Student: The target is ribosomal protein S1 from Clostridia.

Target sequence: MTEAWQDIYASRQSNKILTGTLSAIESQEDKNFAVIFYDGVKVIIPFEEMGIENINKTIVRSMIGAEIDFVVRGIDTEKEIAIASRKFAMNLRKKYELPKHEEGDVILARIVAIGKNHAIAEVYGIETKVPKEEIGYGYIDRINDLLQVGDRVPAKITKLDIENSVVEISIKQTKPNPFEQVDTKYKKGGEYLGTVTGSQPYGYFVNLEPGIDVLCPNPYWKTKIEKGDKVTVRITRIDHKKQRITGVLKRLVRKAQ

Starting minibinder: MTRLERVMKMVEDMNEKEILDVLLEIVKEEAKKRGKSDEEIAKLQIATYQFASGADPENVNKGKFEKPDKEDLKFALKTFILPME

The two are predicted to dock like this:
Amino acid sequence: MTEAWQDIYASRQSNKILTGTLSAIESQEDKNFAVIFYDGVKVIIPFEEMGIENINKTIVRSMIGAEIDFVVRGIDTEKEIAIASRKFAMNLRKKYELPKHEEGDVILARIVAIGKNHAIAEVYGIETKVPKEEIGYGYIDRINDLLQVGDRVPAKITKLDIENSVVEISIKQTKPNPFEQVDTKYKKGGEYLGTVTGSQPYGYFVNLEPGIDVLCPNPYWKTKIEKGDKVTVRITRIDHKKQRITGVLKRLVRKAQ
Amino acid sequence: MTRLERVMKMVEDMNEKEILDVLLEIVKEEAKKRGKSDEEIAKLQIATYQFASGADPENVNKGKFEKPDKEDLKFALKTFILPME
């Protein structure tokens, strides 16, 4: 018996929580399944056992690549497949692991989906939204510039209500705010090399370092400025209270490759 | 006296609404000189207002723009006039 099958049988017998990568979606006879290949063993999870309200293929497709927990509920020895429940595993995490924590704890959160304005993370059997502004400091163009589905990231528990199964987290609060040292590196009137990270109707964001961005108005250059371009900016204002820097684009150094 | 110095002196005693009107009129005049349509001008004025708010990264990440104060509007004037090289 392989180590994978030993884990599968242990999960079936003792509710041992296993973790694997959501790798595929399969449909058969009007039923949909999430698929994990657990060390070569095919594990299927019926959509109704994913622990997601109003589940559909689009939601599960967005989760492909996520590390998810499951408990084996059945084994088809002829087909050599395991049938599992994520919902059951989530309930075990909520019952036995979540109560060991309190607000302010730093824990590892699993990124299970990424949207336009938030990520979805799983923390001890609870899916929670992490808003874009709580993912990192500075301007964030796309969340996928900072996170990927399947990441495990440190996060701080900012709200915890065990009775109602509510958890809120912040990823950025686990990191020092780079703006605290901005005056040691940058000054009004200085000209600095940066990378264009946002092209917006109201201006361009130019990244000088992680979490430090300069908002610049449209310089009306003949050459179009695009995300990834290397430019120089002259800083015109550093506002410590609002943690914002404004400047002007001075030179296009290099187009994005 | 430079154009910037004249504009900054003109708005010294204005309130926020008055300074915003000056800023948006400057944007409109420059856009008309460049042959922009009325629709393009309106978009530029909206973008100028958003720029004047300072577009704080945290607020922008939330999809929000705060109302600019007098200092923000004065900095926007300087930013749009000074680099007319």

All structures and outcomes here are computed predictions, with no binding measurements behind them.

What happens when the binder takes Asp56Thr and Lys62Ser?

Tutor: The pair is computed to be about neutral, so the starting design stays as the parent, the design we build on. In a binder loop, Asp56 rests against the target's Arg244, and threonine keeps that contact while also reaching Lys242. In binder helix 4, serine meets the target's Glu133 just as Lys62 does. The binder shifts, gaining some contacts but losing others, including the salt bridge from its Asp72 to the target's Arg237. These may cancel out.

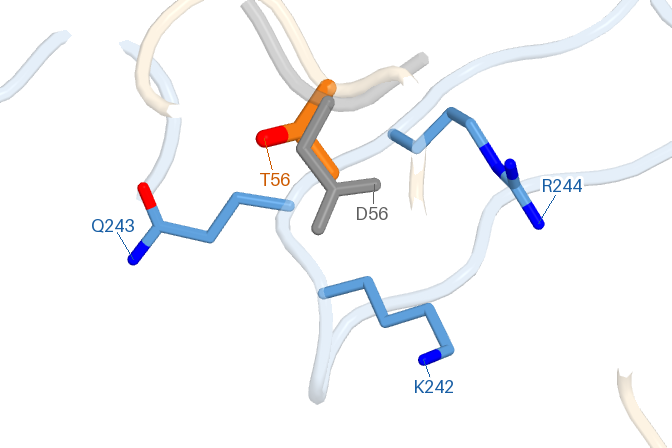
Asp56Thr is shown with the old side chain in gray, the new one in orange, and target residues Lys242, Gln243 and Arg244 in blue. Throughout, dashed lines are the polar contacts of just the one model drawn; only those that persist from model to model count as bonds in the text.

Student: What about reversing a charge in binder helix 5, with Lys78Glu?

Tutor: Predicted affinity is essentially unchanged, and the change is not kept. Lys78 has no consistent partner, whereas glutamate forms a salt bridge with the target's Lys188. The charges suit each other, but charged groups give up some hydration to pair, which may leave little net gain here.

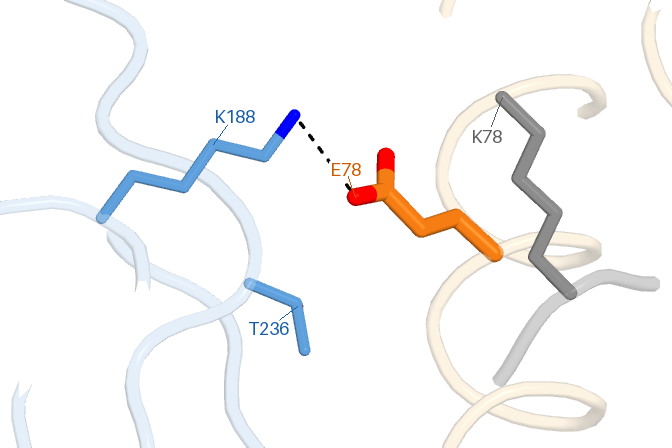
Lys78Glu is shown with target residues Lys188 and Thr236.

Student: How does a candidate with Phe51Leu and Ala55Asn fare?

Tutor: It is computed to be strongly unfavorable. In the parent, Phe51 of helix 3 lies against the target's Leu215, Cys216 and Pro217, and Ala55 in the following loop touches the target's Tyr202. The candidate cannot be placed reliably on the target. Leucine may cover that nonpolar patch less well than a ring, or asparagine may be too large and polar for its spot, but the effects cannot be separated.

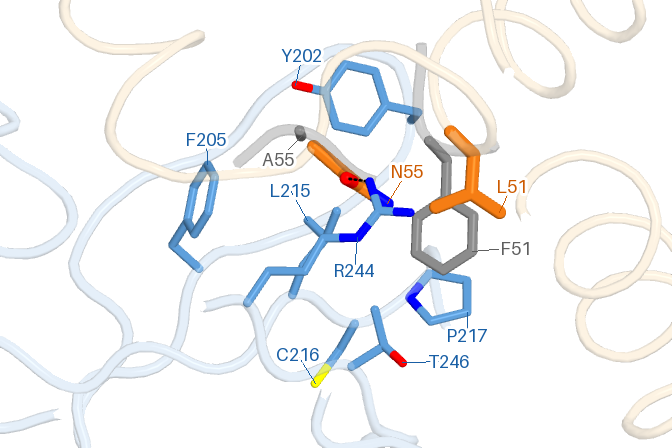
Phe51Leu and Ala55Asn appear with target residues Tyr202, Phe205, Leu215, Cys216 and Pro217.

Student: And Gln50Leu?

Tutor: In this parent it is expected to reduce affinity, so it is set aside. Gln50, in binder helix 3, leans on the target's Tyr202, and with leucine the binding arrangement becomes uncertain. Leucine is ordinarily a reasonable neighbor for an aromatic ring, so the contacts don't explain the result.

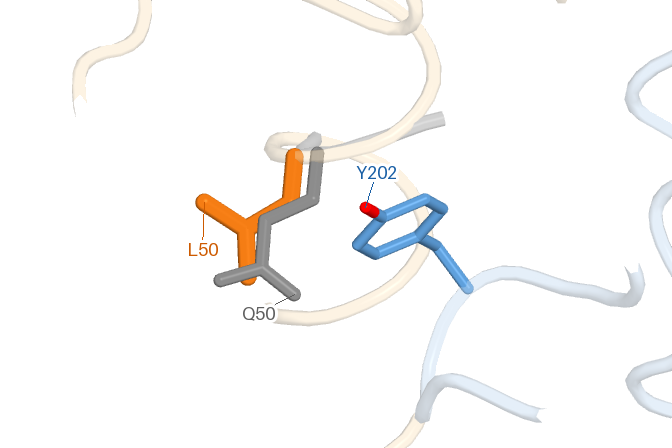
Gln50Leu is shown beside the target's Tyr202.

Student: What does Glu58Ala do?

Tutor: The computed effect is unfavorable. Glu58, in binder helix 4, makes a salt bridge with the target's Lys172, while alanine only grazes the target's Glu133. Losing the charge pair is the likely cost, and the parent stands.

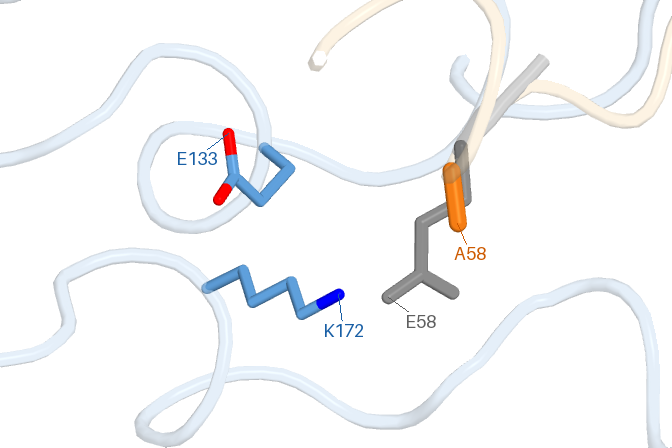
Glu58Ala is drawn with target residues Glu133 and Lys172.

Student: Suppose Ala55Val comes together with Asp72Asn.

Tutor: That is expected to reduce affinity greatly. Asp72, in binder helix 5, forms salt bridges with the target's Arg237, Lys242 and Arg244, although the target's Asp239 is also close. Asparagine has a similar shape without the charge, and valine adds branched bulk where the binder's Ala55 meets the target's Tyr202. No dependable complex emerges, and either change could be responsible.

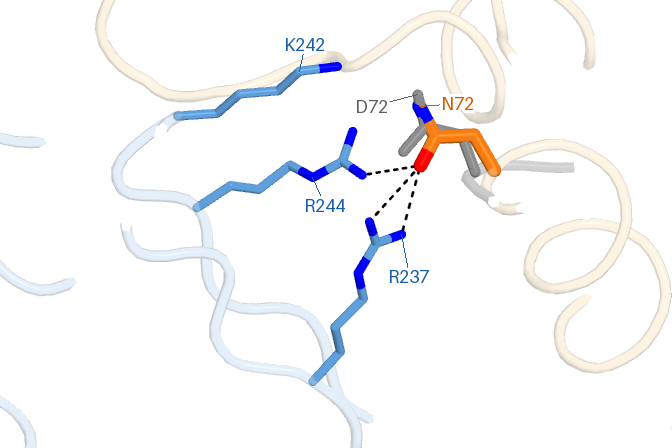
Asp72Asn is shown with target residues Arg237, Lys242 and Arg244.

Student: Back in helix 4, what comes of Glu58Arg?

Tutor: Arginine is computed to be unfavorable. It cannot replace glutamate's salt bridge to the target's Lys172, and the binder's placement becomes unclear. Repulsion may contribute, but since alanine also does worse, the simpler inference is that the negative charge is useful.

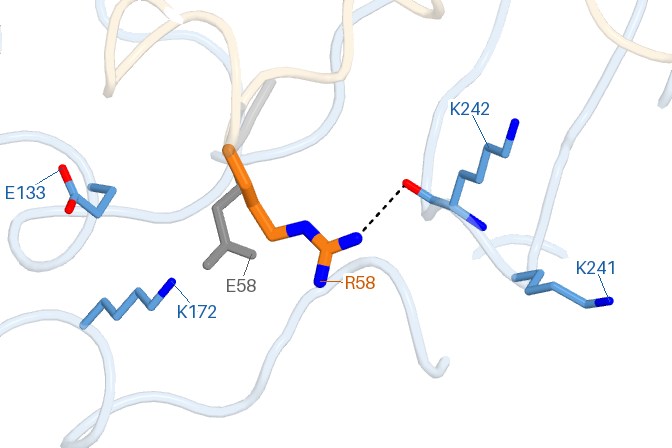
Glu58Arg appears with target residues Glu133, Lys172, Lys241 and Lys242.

Student: And Asp72Ile on its own?

Tutor: This change is expected to reduce affinity sharply, so we keep the starting design. Isoleucine offers no charge to the target's Arg237, Lys242 and Arg244, and the prediction no longer settles on a binding mode. Here position 72 is changed alone, which suggests that its pairing with this basic cluster anchors the interface.

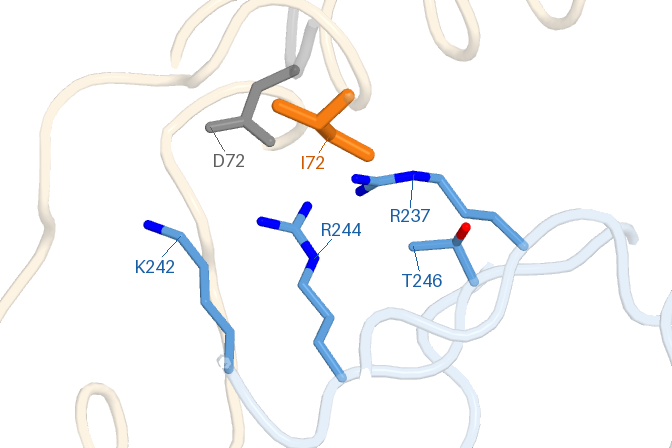
Asp72Ile is drawn with target residues Arg237, Lys242, Arg244 and Thr246.

Student: What about Val60Ala with Phe75Gly?

Tutor: Together they are computed to be favorable, and this candidate becomes the parent. In binder helix 4, alanine keeps valine's contacts with the target's Tyr139 and Phe205. In helix 5, Phe75 lies against the target's Arg237, which glycine hardly reaches. Elsewhere, the binder's Asp69 gains a salt bridge to Lys242, its Thr79 a hydrogen bond to Thr236, and its Phe51 a contact with Thr246. Less bulk may let the binder seat better, though neither change can be credited alone.

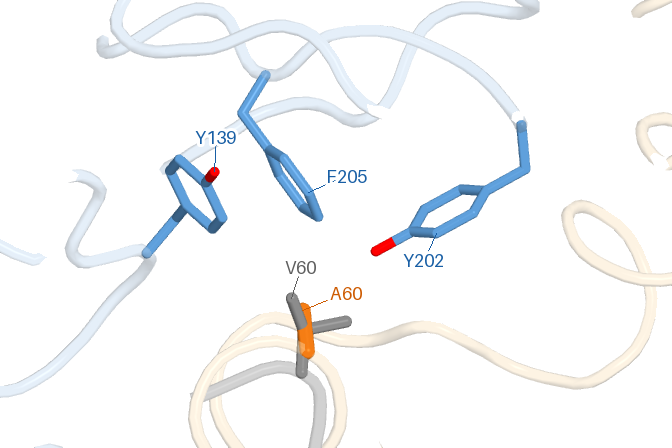
Val60Ala is shown with target residues Tyr139, Tyr202 and Phe205.

Student: From that parent, how do Glu58Lys and Ala60Leu turn out?

Tutor: They are expected to reduce affinity and are dropped. In this parent, Glu58 only brushes the target's Glu133 and Lys172, and lysine retains just the faint Glu133 contact. Leucine still meets the target's Phe205 but trades Tyr139 for Tyr202. The result fits a preference for an acid at 58 and a small residue at 60, without showing which matters more.

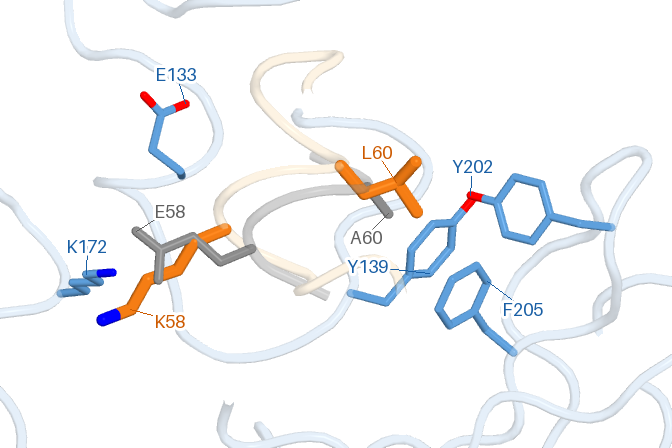
Glu58Lys and Ala60Leu appear with target residues Glu133, Tyr139, Lys172, Tyr202 and Phe205.

Student: What is the prediction for Pro57Ala plus Gly75Lys?

Tutor: That pair is computed to be highly unfavorable. Pro57, in binder helix 4, nestles against the target's Gly138, Tyr139 and Phe205. Alanine loses the Phe205 contact and lacks proline's rigidity. Lysine at 75 meanwhile puts a positive charge against the target's Arg237. Either could hurt, and a new salt bridge from the binder's Asp56 to Arg244 does not make up for it.

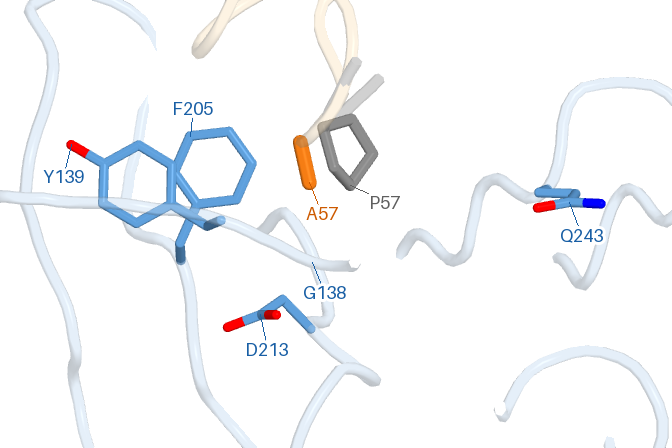
Pro57Ala is drawn with target residues Gly138, Tyr139, Phe205, Asp213 and Gln243.

Student: What if Gln50Leu and Lys78Glu are combined on the current parent?

Tutor: The combination is expected to enhance affinity, and both changes carry forward. Leucine keeps glutamine's contact with the target's Tyr202. In this parent, Lys78 sits near the target's Lys188, so glutamate turns a likely repulsion into a salt bridge. That could explain the contrast with the starting design, where Lys78 has no steady contact. Still, Gln50Leu alone is unfavorable there and Lys78Glu neutral, so the gain belongs to the pair in this background.

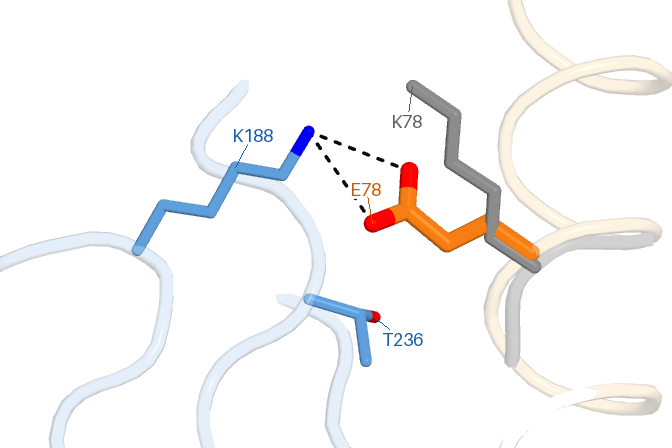
Lys78Glu appears alongside target residues Lys188 and Thr236.

Student: How about Pro83Asn?

Tutor: It is computed to be favorable and gives us a new parent. Pro83, in binder helix 5, touches the target's Tyr220 and Val248. Asparagine keeps Val248, exchanges Tyr220 for Pro217, and hydrogen bonds to the backbone of the target's Asn218. Proline's side chain cannot make that bond, which may explain the gain. Removing a proline may also ease the helix.

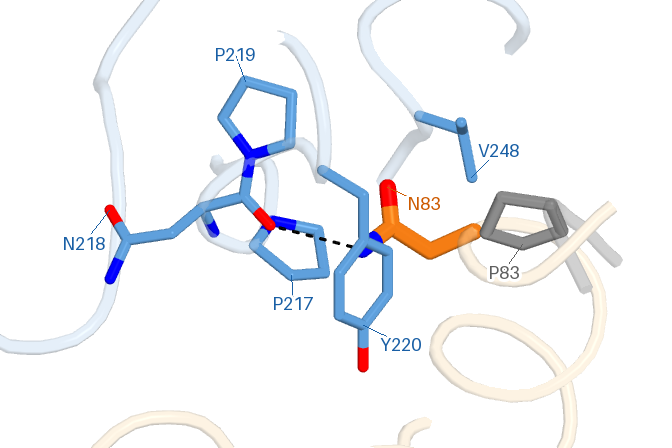
Pro83Asn is shown with target residues Pro217, Asn218, Pro219, Tyr220 and Val248.

Student: And Lys62Val together with Asn83Trp?

Tutor: Those changes are expected to reduce affinity, so neither is adopted. Tryptophan retains the bond to the target's Asn218 backbone and reaches Trp221 and Lys222, but leaves Val248. Binder position 62 moves from the target's Glu133 to Phe205. The whole binder shifts, and its Pro57 loses the target's Gly138 and Tyr139. The new contacts may come at the expense of more useful ones, though which change drives the shift is unclear.

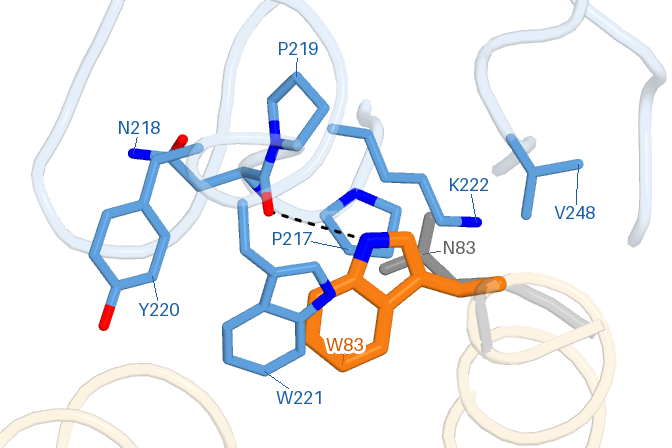
Asn83Trp is drawn with target residues Pro217, Asn218, Tyr220, Trp221, Lys222 and Val248.

Student: What does Asp56Glu do?

Tutor: It is expected to leave affinity about the same, and the parent is retained. The longer acid still lies against the target's Arg244 and adds Lys242, much as threonine does. This binder loop position seems tolerant.

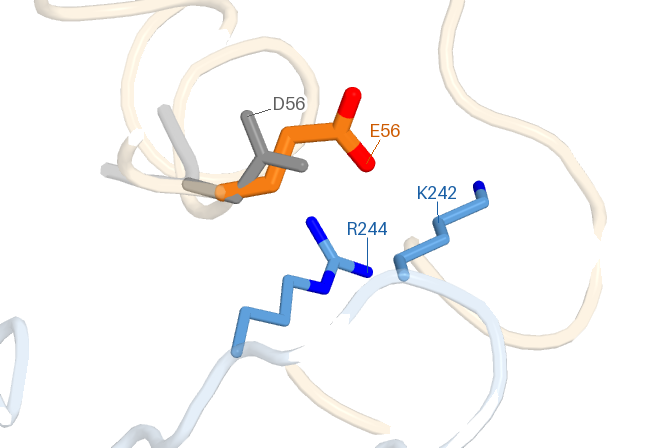
Asp56Glu is shown with target residues Lys242 and Arg244.

Student: Which design comes out best overall?

Tutor: The one carrying Gln50Leu, Val60Ala, Phe75Gly, Lys78Glu and Pro83Asn. It is computed to be far more favorable than the start, and its interface is predicted with confidence.

Its sequence is: MTRLERVMKMVEDMNEKEILDVLLEIVKEEAKKRGKSDEEIAKLQIATYLFASGADPENANKGKFEKPDKEDLKGALETFILNME

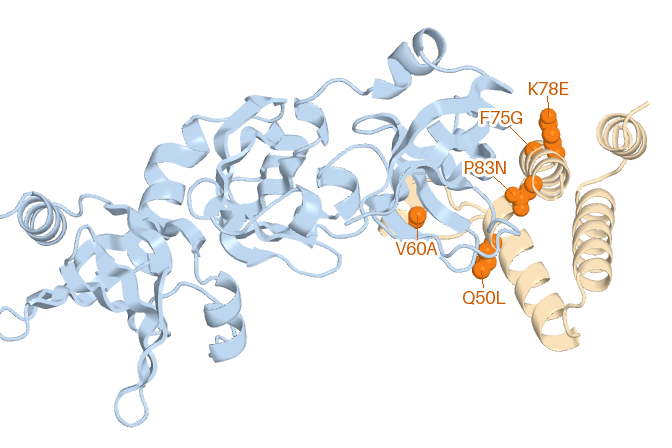
The final complex is shown with the target in pale blue, the binder in pale orange, and side chains that differ from the start as orange spheres.

Student: So what does this target want from a binder?

Tutor: The predictions favor acids facing its basic residues. The clearest case is the binder's Asp72, against Arg237, Lys242 and Arg244, joined by its Asp69 near Lys242 and its Glu78 near Lys188. They also favor keeping Glu58, although it has no firm contact in the final complex.

For packing, the best design sets an aromatic Phe51 on the target's Leu215 to Pro217 stretch, Leu50 on Tyr202, and Pro57 with a small Ala60 around Tyr139, while glycine at 75 leaves room by Arg237. Support for these comes from paired changes, so each is tentative. The binder's Asn83 and Asn61, the latter never varied, offer amides that hydrogen bond to the target's backbone.

The predictions argue against removing the negative charge at binder positions 72 or 58. Less certainly, they disfavor replacing Phe51 or Pro57, enlarging Ala55 or Ala60, and placing lysine at 75 or tryptophan at 83.